Reading side-chain substitutions in a minibinder against a bacterial nucleotidyltransferase

The chemical problem at this site is that its few hydrophobic side chains lie among acids, amides and hydroxyls, on a mostly helical surface. Covering such groups strips away their water, and a binder has to offer something in return. The target here was a nucleotidyltransferase from Gammaproteobacteria, possibly a single domain of it, and the binder was an 83-residue minibinder. All structures and binding outcomes below were computed, and none was measured.

Target sequence: MLTADAERLSFLLRVVKKEIHHLDYALNQAFKGGLTLEQIVALDQEPDLALKLEAFTSRFSRLQDTLGDKLLPALLQALEEPKAPLLTNLNKAETYGWLESTEDWISLRQLRNQMVHEYIEDAQTFFDAVMTAKQETNTLKQFALNLEHQTEKRLNQKTT

Starting binder: MEEIEREIERLKRVAEEIAARLEEVKAEIREIKARGAGEGDEYLKIAELSYIVKFALNKTHNAINRLKALKEKLERAASGGHQ

In silico complex, binder last:
Amino acid sequence: MLTADAERLSFLLRVVKKEIHHLDYALNQAFKGGLTLEQIVALDQEPDLALKLEAFTSRFSRLQDTLGDKLLPALLQALEEPKAPLLTNLNKAETYGWLESTEDWISLRQLRNQMVHEYIEDAQTFFDAVMTAKQETNTLKQFALNLEHQTEKRLNQKTT
Amino acid sequence: MEEIEREIERLKRVAEEIAARLEEVKAEIREIKARGAGEGDEYLKIAELSYIVKFALNKTHNAINRLKALKEKLERAASGGHQ
């Protein structure tokens, strides 16, 4: 493994660990005591909740982008895989057992769009999208843990 | 309260039907990938369909959970309202 690859992977591991920590905090703050549809309907009168939900959705999106656009490609490059578009990289990760489902991963982008778009238009759809994103946080974190494990394995390998 | 429980059971049956549809969509995705087409327009269209079906399932589960919470709240109020 090239020294530049190892330095980039080490940096991205630190970034992902911080992003997970920040996402966990926002999740705990936004959903403390339970989130109800009635709170979403009255969200204009709940500015602190609105900020917490915006932080959660933003940090969810950021972690997904870091994993798909930065860590996964950097790990594949360190494994001497050809540079490829996101879908190809996700399919490789699925084949390697690092990612459970490429289509489930891709669906998170539609979920993100619904959380942004429906915030203004439809409280029920926004509520359902946010509750779904809460559930899908484990999907992001599991992929992050799998990639961290594979990356640490490569960084800790000392070959003659 | 029995009306709420009947609606919960109806939504559970709806959820089972949607889950079965999701498994059919997943099977089609596996077939598309087996043909080597897992990066083309056909795959992207079926992946979007899988999201729509999965989201409908999650919406149904959210509705069930809201009805369960309502049922529990009404049961506490009925007990507190009598004594």
């Amino acid at each position: 493994m090239l020294t530049a690859d190892a330095e980039r992977l080490s940096f991205l591991l630190r970034v992902v660990k911080k992003e997970i920590h920040h996402l966990d905090y926002a999740l705990n703050q936004a959903f403390k005591g339970g989130l109800t549809l009635e709170q979403i309907v009255a969200l204009d009168q709940e500015p602190d909740l609105a900020l917490k939900l915006e932080a959660f959705t933003s940090r969810f999106s950021r972690l997904q982008d870091t994993l798909g656009d930065k860590l996964l490609p950097a790990l594949l490059q360190a494994l001497e895989e050809p540079k490829a578009p996101l879908l190809t990289n996700l399919n490789k990760a699925e084949t390697y057992g690092w990612l459970e489902s490429t289509e489930d991963w891709i669906s998170l982008r539609q979920l993100r769009n619904q959380m942004v778009h429906e915030y203004i238009e439809d409280a029920q759809t926004f509520f359902d999208a946010v509750m779904t994103a809460k559930q899908e946080t484990n999907t992001l974190k599991q992929f992050a843990l799998n990639l961290e494990h594979q990356t640490e394995k490569r960084l800790n390998q000392k070959t003659t | 309260m029995e009306e709420i429980e009947r609606e919960i059971e109806r939504l559970k049956r709806v959820a089972e039907e949607i889950a079965a549809r999701l498994e059919e969509v997943k099977a089609e995705i596996r077939e598309i990938k087996a043909r080597g087409a897992g990066e083309g327009d056909e795959y992207l269209k079926i992946a979007e369909l899988s999201y729509i079906v999965k989201f409908a399932l999650n919406k149904t589960h959210n509705a069930i959970n809201r009805l369960k919470a309502l049922k529990e709240k009404l049961e506490r109020a009925a007990s507190g309202g009598h004594q």

The binder met the target through two helices and the loop between them. Each design was made from the baseline, meaning the best sequence up to that point, and compared with it. Substitutions always refer to the binder.

1. Consider R66Q, which was predicted to leave binding about where it was. R66, on helix 2, rested against the target's F127, and glutamine did the same. That suggested the contact had little need of a positive charge. The starting sequence remained the baseline.

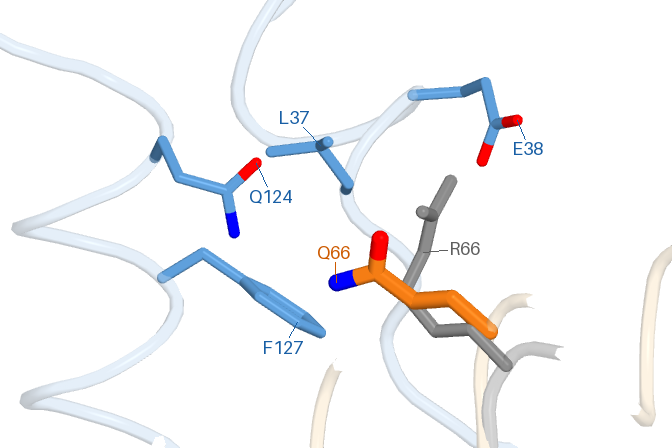
R66Q near target residues L37, E38, Q124 and F127, with the old side chain gray, the new one orange and the target's residues blue. In every panel, a dashed line is a polar contact in that particular model; the discussion ignores those that don't recur across predictions.

2. According to the structural model, Y43M+Y51F decreased binding. Both positions lie on helix 2. Y43 had packed against the target's L87 and I106 and hydrogen-bonded to E103, including its backbone. Methionine touched L87 and E103 but had no hydroxyl to make those bonds. F51 kept the tyrosine's packing against target residues S107, Q110, L111 and Q114, while giving up a hydrogen bond to Q114. Position 43 saw the larger chemical change, though the pair could not settle which substitution was responsible. Neither was kept.

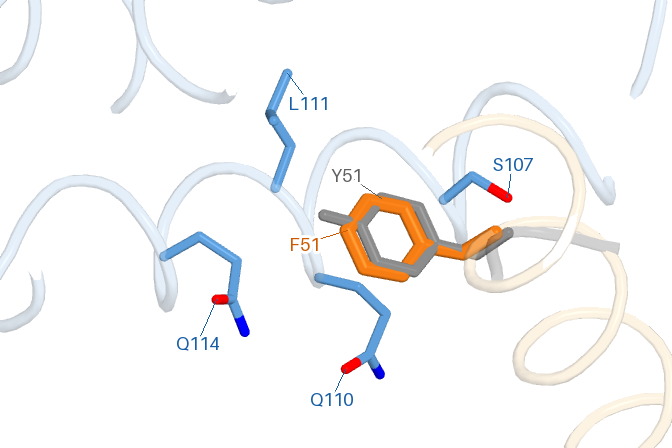
Y51F beside target residues S107, Q110, L111 and Q114.

3. The computed outcome of E48Q+N62V was a large loss of binding. On helix 2, E48 had only grazed the target's Q110, while N62 had hydrogen-bonded to its D128. Valine cannot make that bond, and its branched side chain is also less comfortable in a helix. These were plausible causes, but the model could not place this variant reliably, and a role for E48Q could not be excluded. The baseline stood.

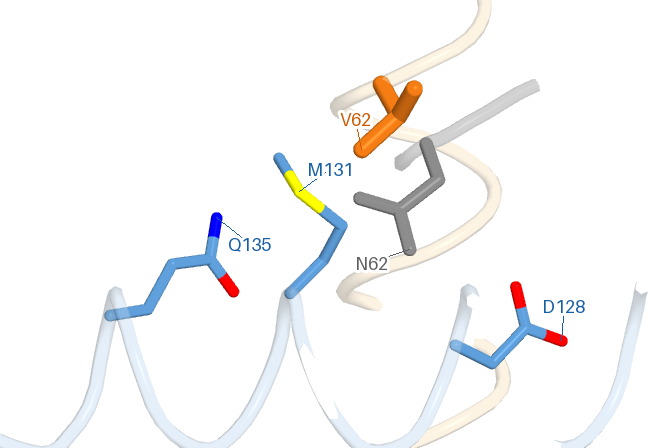
N62V with the target's D128, M131 and Q135.

4. Predicted binding with I29V+Y43R worsened sharply. I29 on helix 1 and Y43 on helix 2 had both contacted the target's E103. Valine shortened the first side chain, and arginine replaced the ring that had lain against the target's L87 and I106. An arginine can look attractive next to a glutamate, but it may have been a poor substitute on that hydrophobic patch. With no dependable bound structure to inspect, this remained a guess, and the pair was dropped.

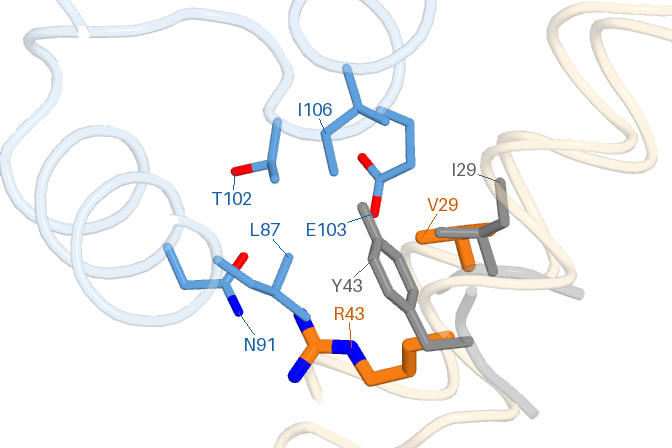
Y43R and I29V among target residues L87, N91, T102, E103 and I106.

5. Applied to this binder, K33S+F55Y was predicted to be severely detrimental. K33, on helix 1, had formed salt bridges with the target's E94 and E103, which a short, neutral serine could not replace. F55, on helix 2, had packed against the target's Q114, D128 and A129, where an added hydroxyl would need both room and a partner. Either change could have done the damage, and the variant's position on the target was too uncertain to say more. Both were discarded.

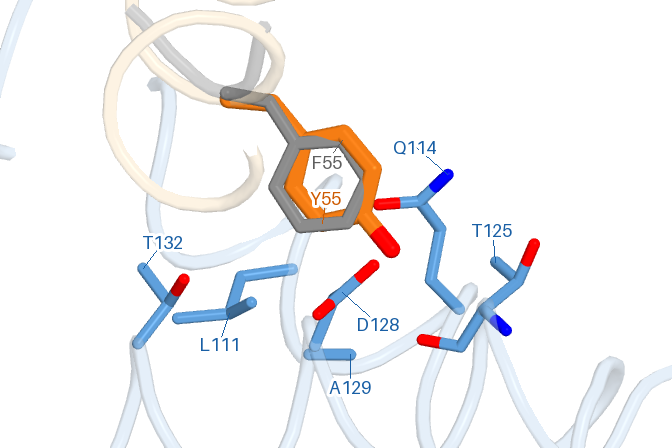
F55Y, laid onto the earlier design's pose, with target residues L111, Q114, T125, D128, A129 and T132.

6. For S50N, the model's call was better binding. The serine on helix 2 had scarcely reached the target's E103. Asparagine packed against it and hydrogen-bonded to the target's D104 and S107, as suits a longer side chain that can both donate and accept. The binder's K26, on helix 1, also gained a hydrogen bond to S101 and salt bridges to E103 and D104. The benefit therefore seemed to come from a small polar network spanning both helices. This design became the baseline.

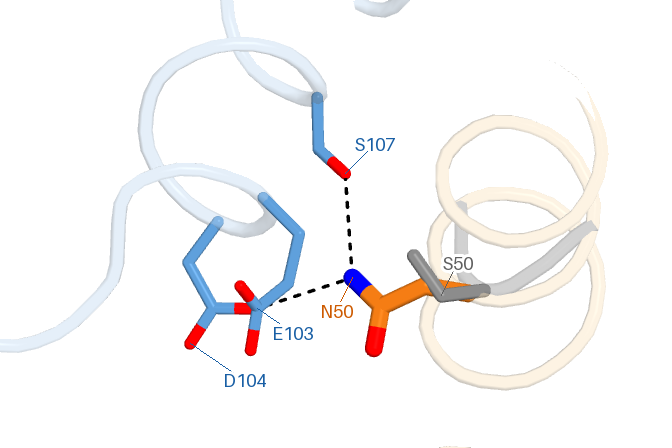
S50N facing the target's E103, D104 and S107.

7. Consider Y51I, which weakened binding in the prediction. Isoleucine still touched the target's S107 and Q110 but lost the packing on L111 and Q114, along with the hydrogen bond to Q114. Elsewhere, two hydrogen bonds appeared, while the binder's K26 and loop lost contacts. Hydrophobicity alone was apparently not enough here, perhaps because only a ring had the reach to cover this stretch of helix. Y51 stayed for the next design.

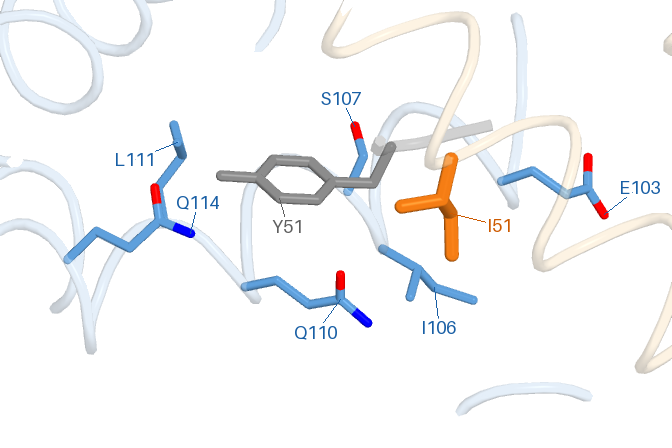
Y51I against target residues S107, Q110, L111 and Q114, with E103 and I106 nearby.

8. According to the model, N50M+H61Y reduced binding. Methionine lay against the target's E103 and D104 but made neither of the asparagine's hydrogen bonds, and the binder's K26 lost its bonds to S101, E103 and D104. Position 61, also on helix 2, had no consistent contact with the target as either residue. Covering acids with a nonpolar chain was thus the likelier cause, although it was not tested separately. N50 and H61 were retained.

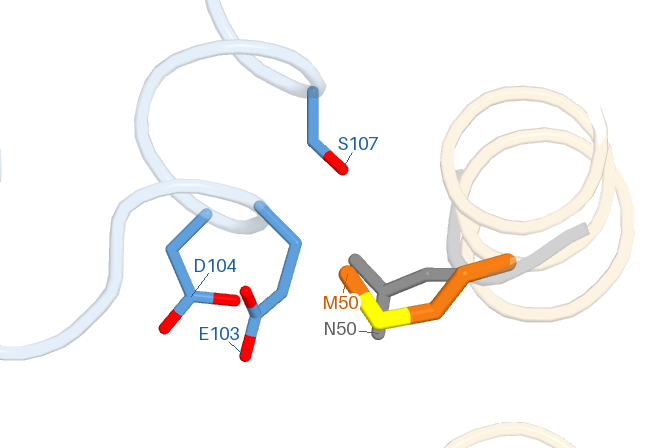
N50M next to the target's E103, D104 and S107.

9. The predicted outcome of K26L was a steep loss of binding. Leucine only brushed the target's E103, where lysine had bonded to S101, E103 and D104. The binder's N50 also lost its hydrogen bond to D104, and Y51 lost its contact with Q114. This single substitution supported the idea that K26 and N50 worked together, with the lysine supplying a countercharge for the adjacent acids. The baseline was unchanged.

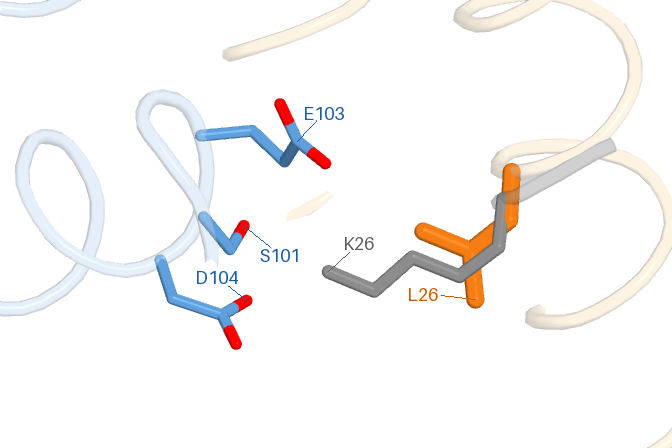
K26L opposite target residues S101, E103 and D104.

10. Modelled binding with F55M fell heavily. In the baseline, the ring had packed against the target's Q114, T125, D128 and A129, whereas methionine settled against L111 and T132. The binder's Y51 also lost its packing on Q114, and N62 its hydrogen bond to D128. A flat, rigid ring probably filled this space, and held its neighbors in position, in a way that a flexible chain could not. F55 was kept.

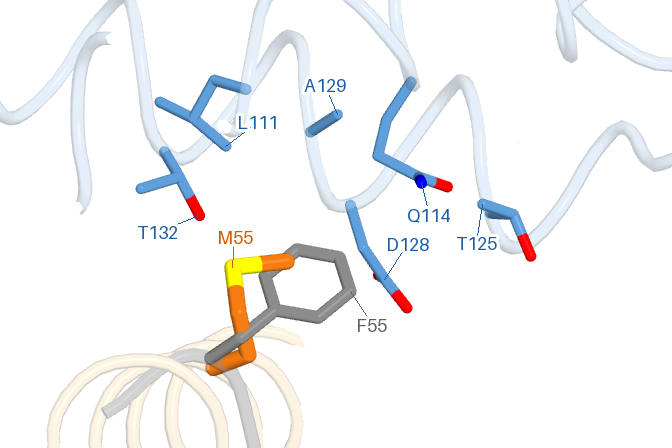
F55M surrounded by the target's L111, Q114, T125, D128, A129 and T132.

11. Applied to the baseline, Y51F+N58A was predicted to be beneficial. F51 preserved the packing on target residues S107, Q110, L111 and Q114 without the hydroxyl's hydrogen bond. Farther along helix 2, N58 had made only glancing contact with the target's T132 and Q135, while alanine packed against T132. Alanine favors helices and may also have removed an amide that lacked a good partner. The credit could not be divided, but the hydroxyl at 51 was evidently dispensable here, which pointed toward Y43M as the trouble in design 2. Both substitutions entered the baseline.

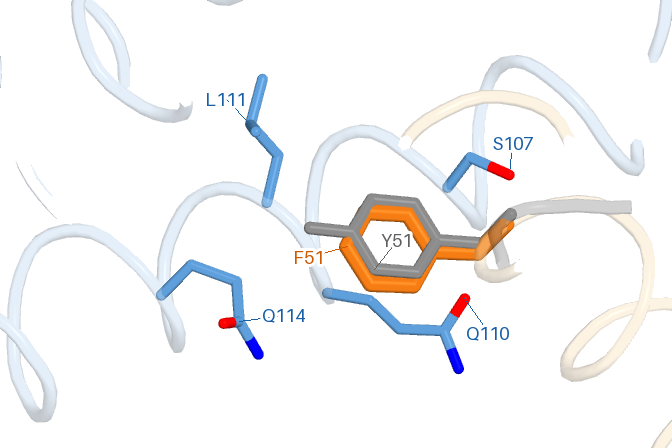
Y51F alongside the target's S107, Q110, L111 and Q114.

12. For I29R+E48T, the computed call was much worse binding. R29 added a salt bridge to the target's E103, and T48 gained a hydrogen bond to its Q110, while the binder's K26 lost its bond to S101. These contacts did not explain so large a drop. Arginine may have crowded the binder's K26 and K33, which already paired with E103, or the substitutions may have unsettled the helices. Neither was carried forward.

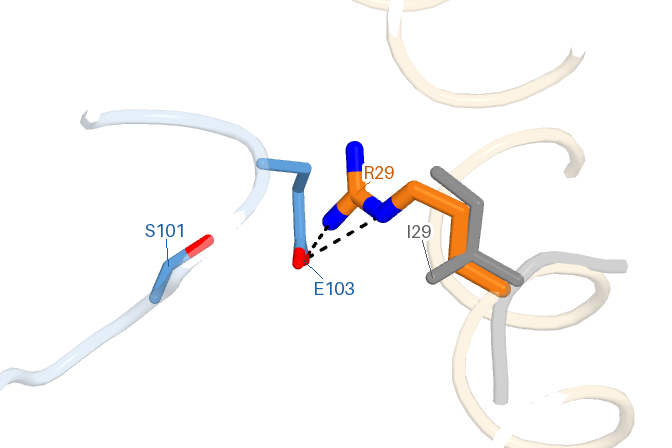
I29R near target residues S101 and E103.

13. Consider E39F, which left predicted binding essentially unchanged. In the loop, glutamate had packed against the target's L87 and T88 and hydrogen-bonded to T88. Phenylalanine gave up that bond but extended the packing to N91. The binder's K33 gained a hydrogen bond to N91 as the G38 backbone lost one, and K26 lost its bonds to S101 and E103 while keeping D104. The gains and losses appeared to cancel, and E39 stayed.

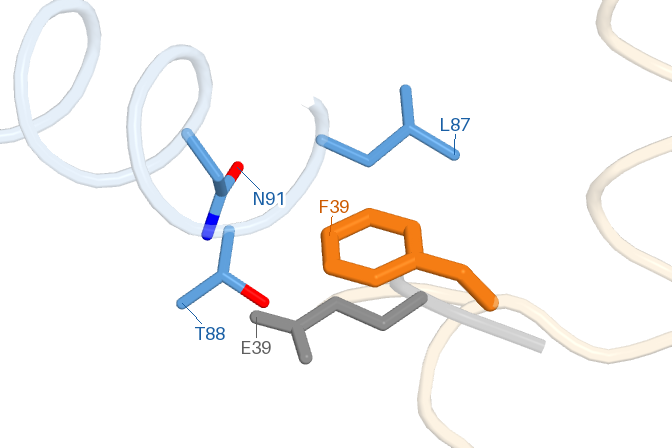
E39F beside the target's L87, T88 and N91.

14. According to the structural model, K33R+Y43I lowered binding. Arginine maintained the salt bridges to the target's E94 and E103. Isoleucine, however, hardly reached the target's L87 and lost the tyrosine's packing and hydrogen bonds at E103. The binder's L44 and A47 picked up contacts with L87 and I106, while K26, E39 and F55 each lost one. As in designs 2 and 4, losing Y43 was a plausible cause, though again it was not the only change. The pair was rejected.

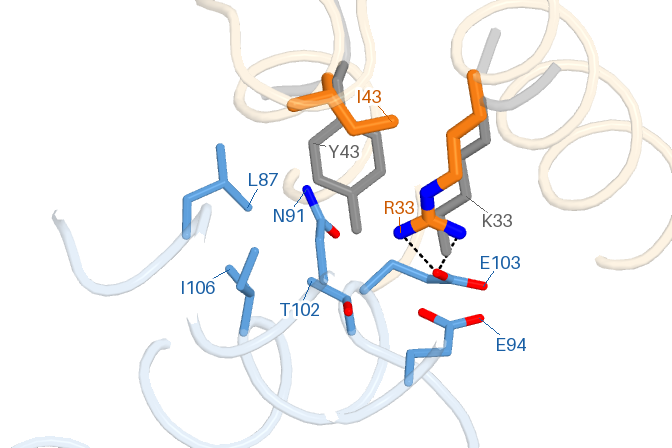
K33R and Y43I with target residues L87, N91, E94, T102, E103 and I106.

15. The modelled outcome of K59L was a loss of binding. Leucine on helix 2 packed against the target's D128 just as lysine had, and the only contact lost was the binder's Y43 packing on E103. The contacts therefore explained little. A positive charge near D128 may have helped even without a steady salt bridge. K59 was retained.

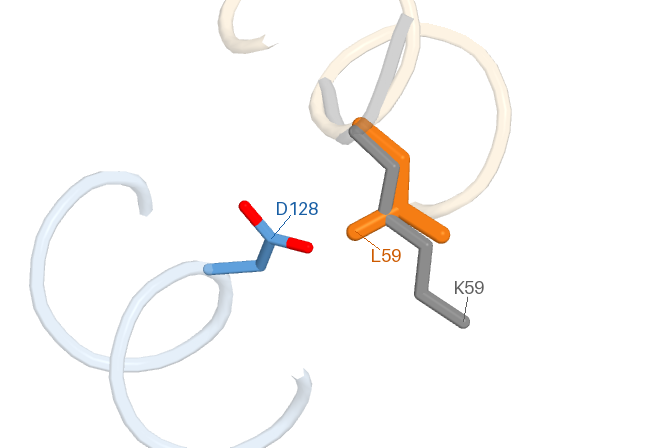
K59L next to the target's D128.

The best design overall was design 11, which carried S50N+Y51F+N58A and was predicted to bind far better than the start, with a confidently modelled interface.

Final binder: MEEIEREIERLKRVAEEIAARLEEVKAEIREIKARGAGEGDEYLKIAELNFIVKFALAKTHNAINRLKALKEKLERAASGGHQ

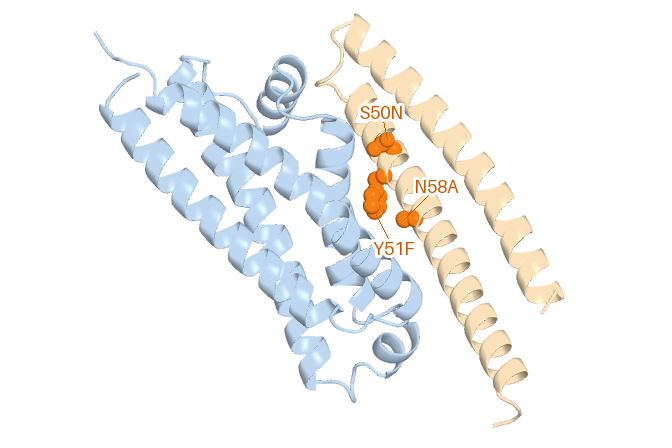
The whole final complex, with the target pale blue, the binder pale orange and the side chains that differ from the start as orange spheres.

For this target, the predictions favor polar partners at the acidic patch around E103 and D104: lysine at binder position 26 and asparagine at 50, each supported by a single substitution. Paired substitutions suggest, less firmly, keeping I29, a positive charge at 33 for the target's E94 and E103, and a tyrosine at 43 that can both pack on L87 and bond to E103.

Toward the target's L111 and Q114, the predictions favor aromatic rings at binder positions 51 and 55, both phenylalanine in the best design. That design also had a small alanine at 58 against T132, with K59 and N62 facing D128. Positions 39 and 66 each tolerated the one replacement tried. The changes to avoid, by these predictions, are nonpolar side chains in place of the acids' polar partners and aliphatic chains in place of the rings. An extra salt bridge or hydrogen bond did not by itself ensure better predicted binding.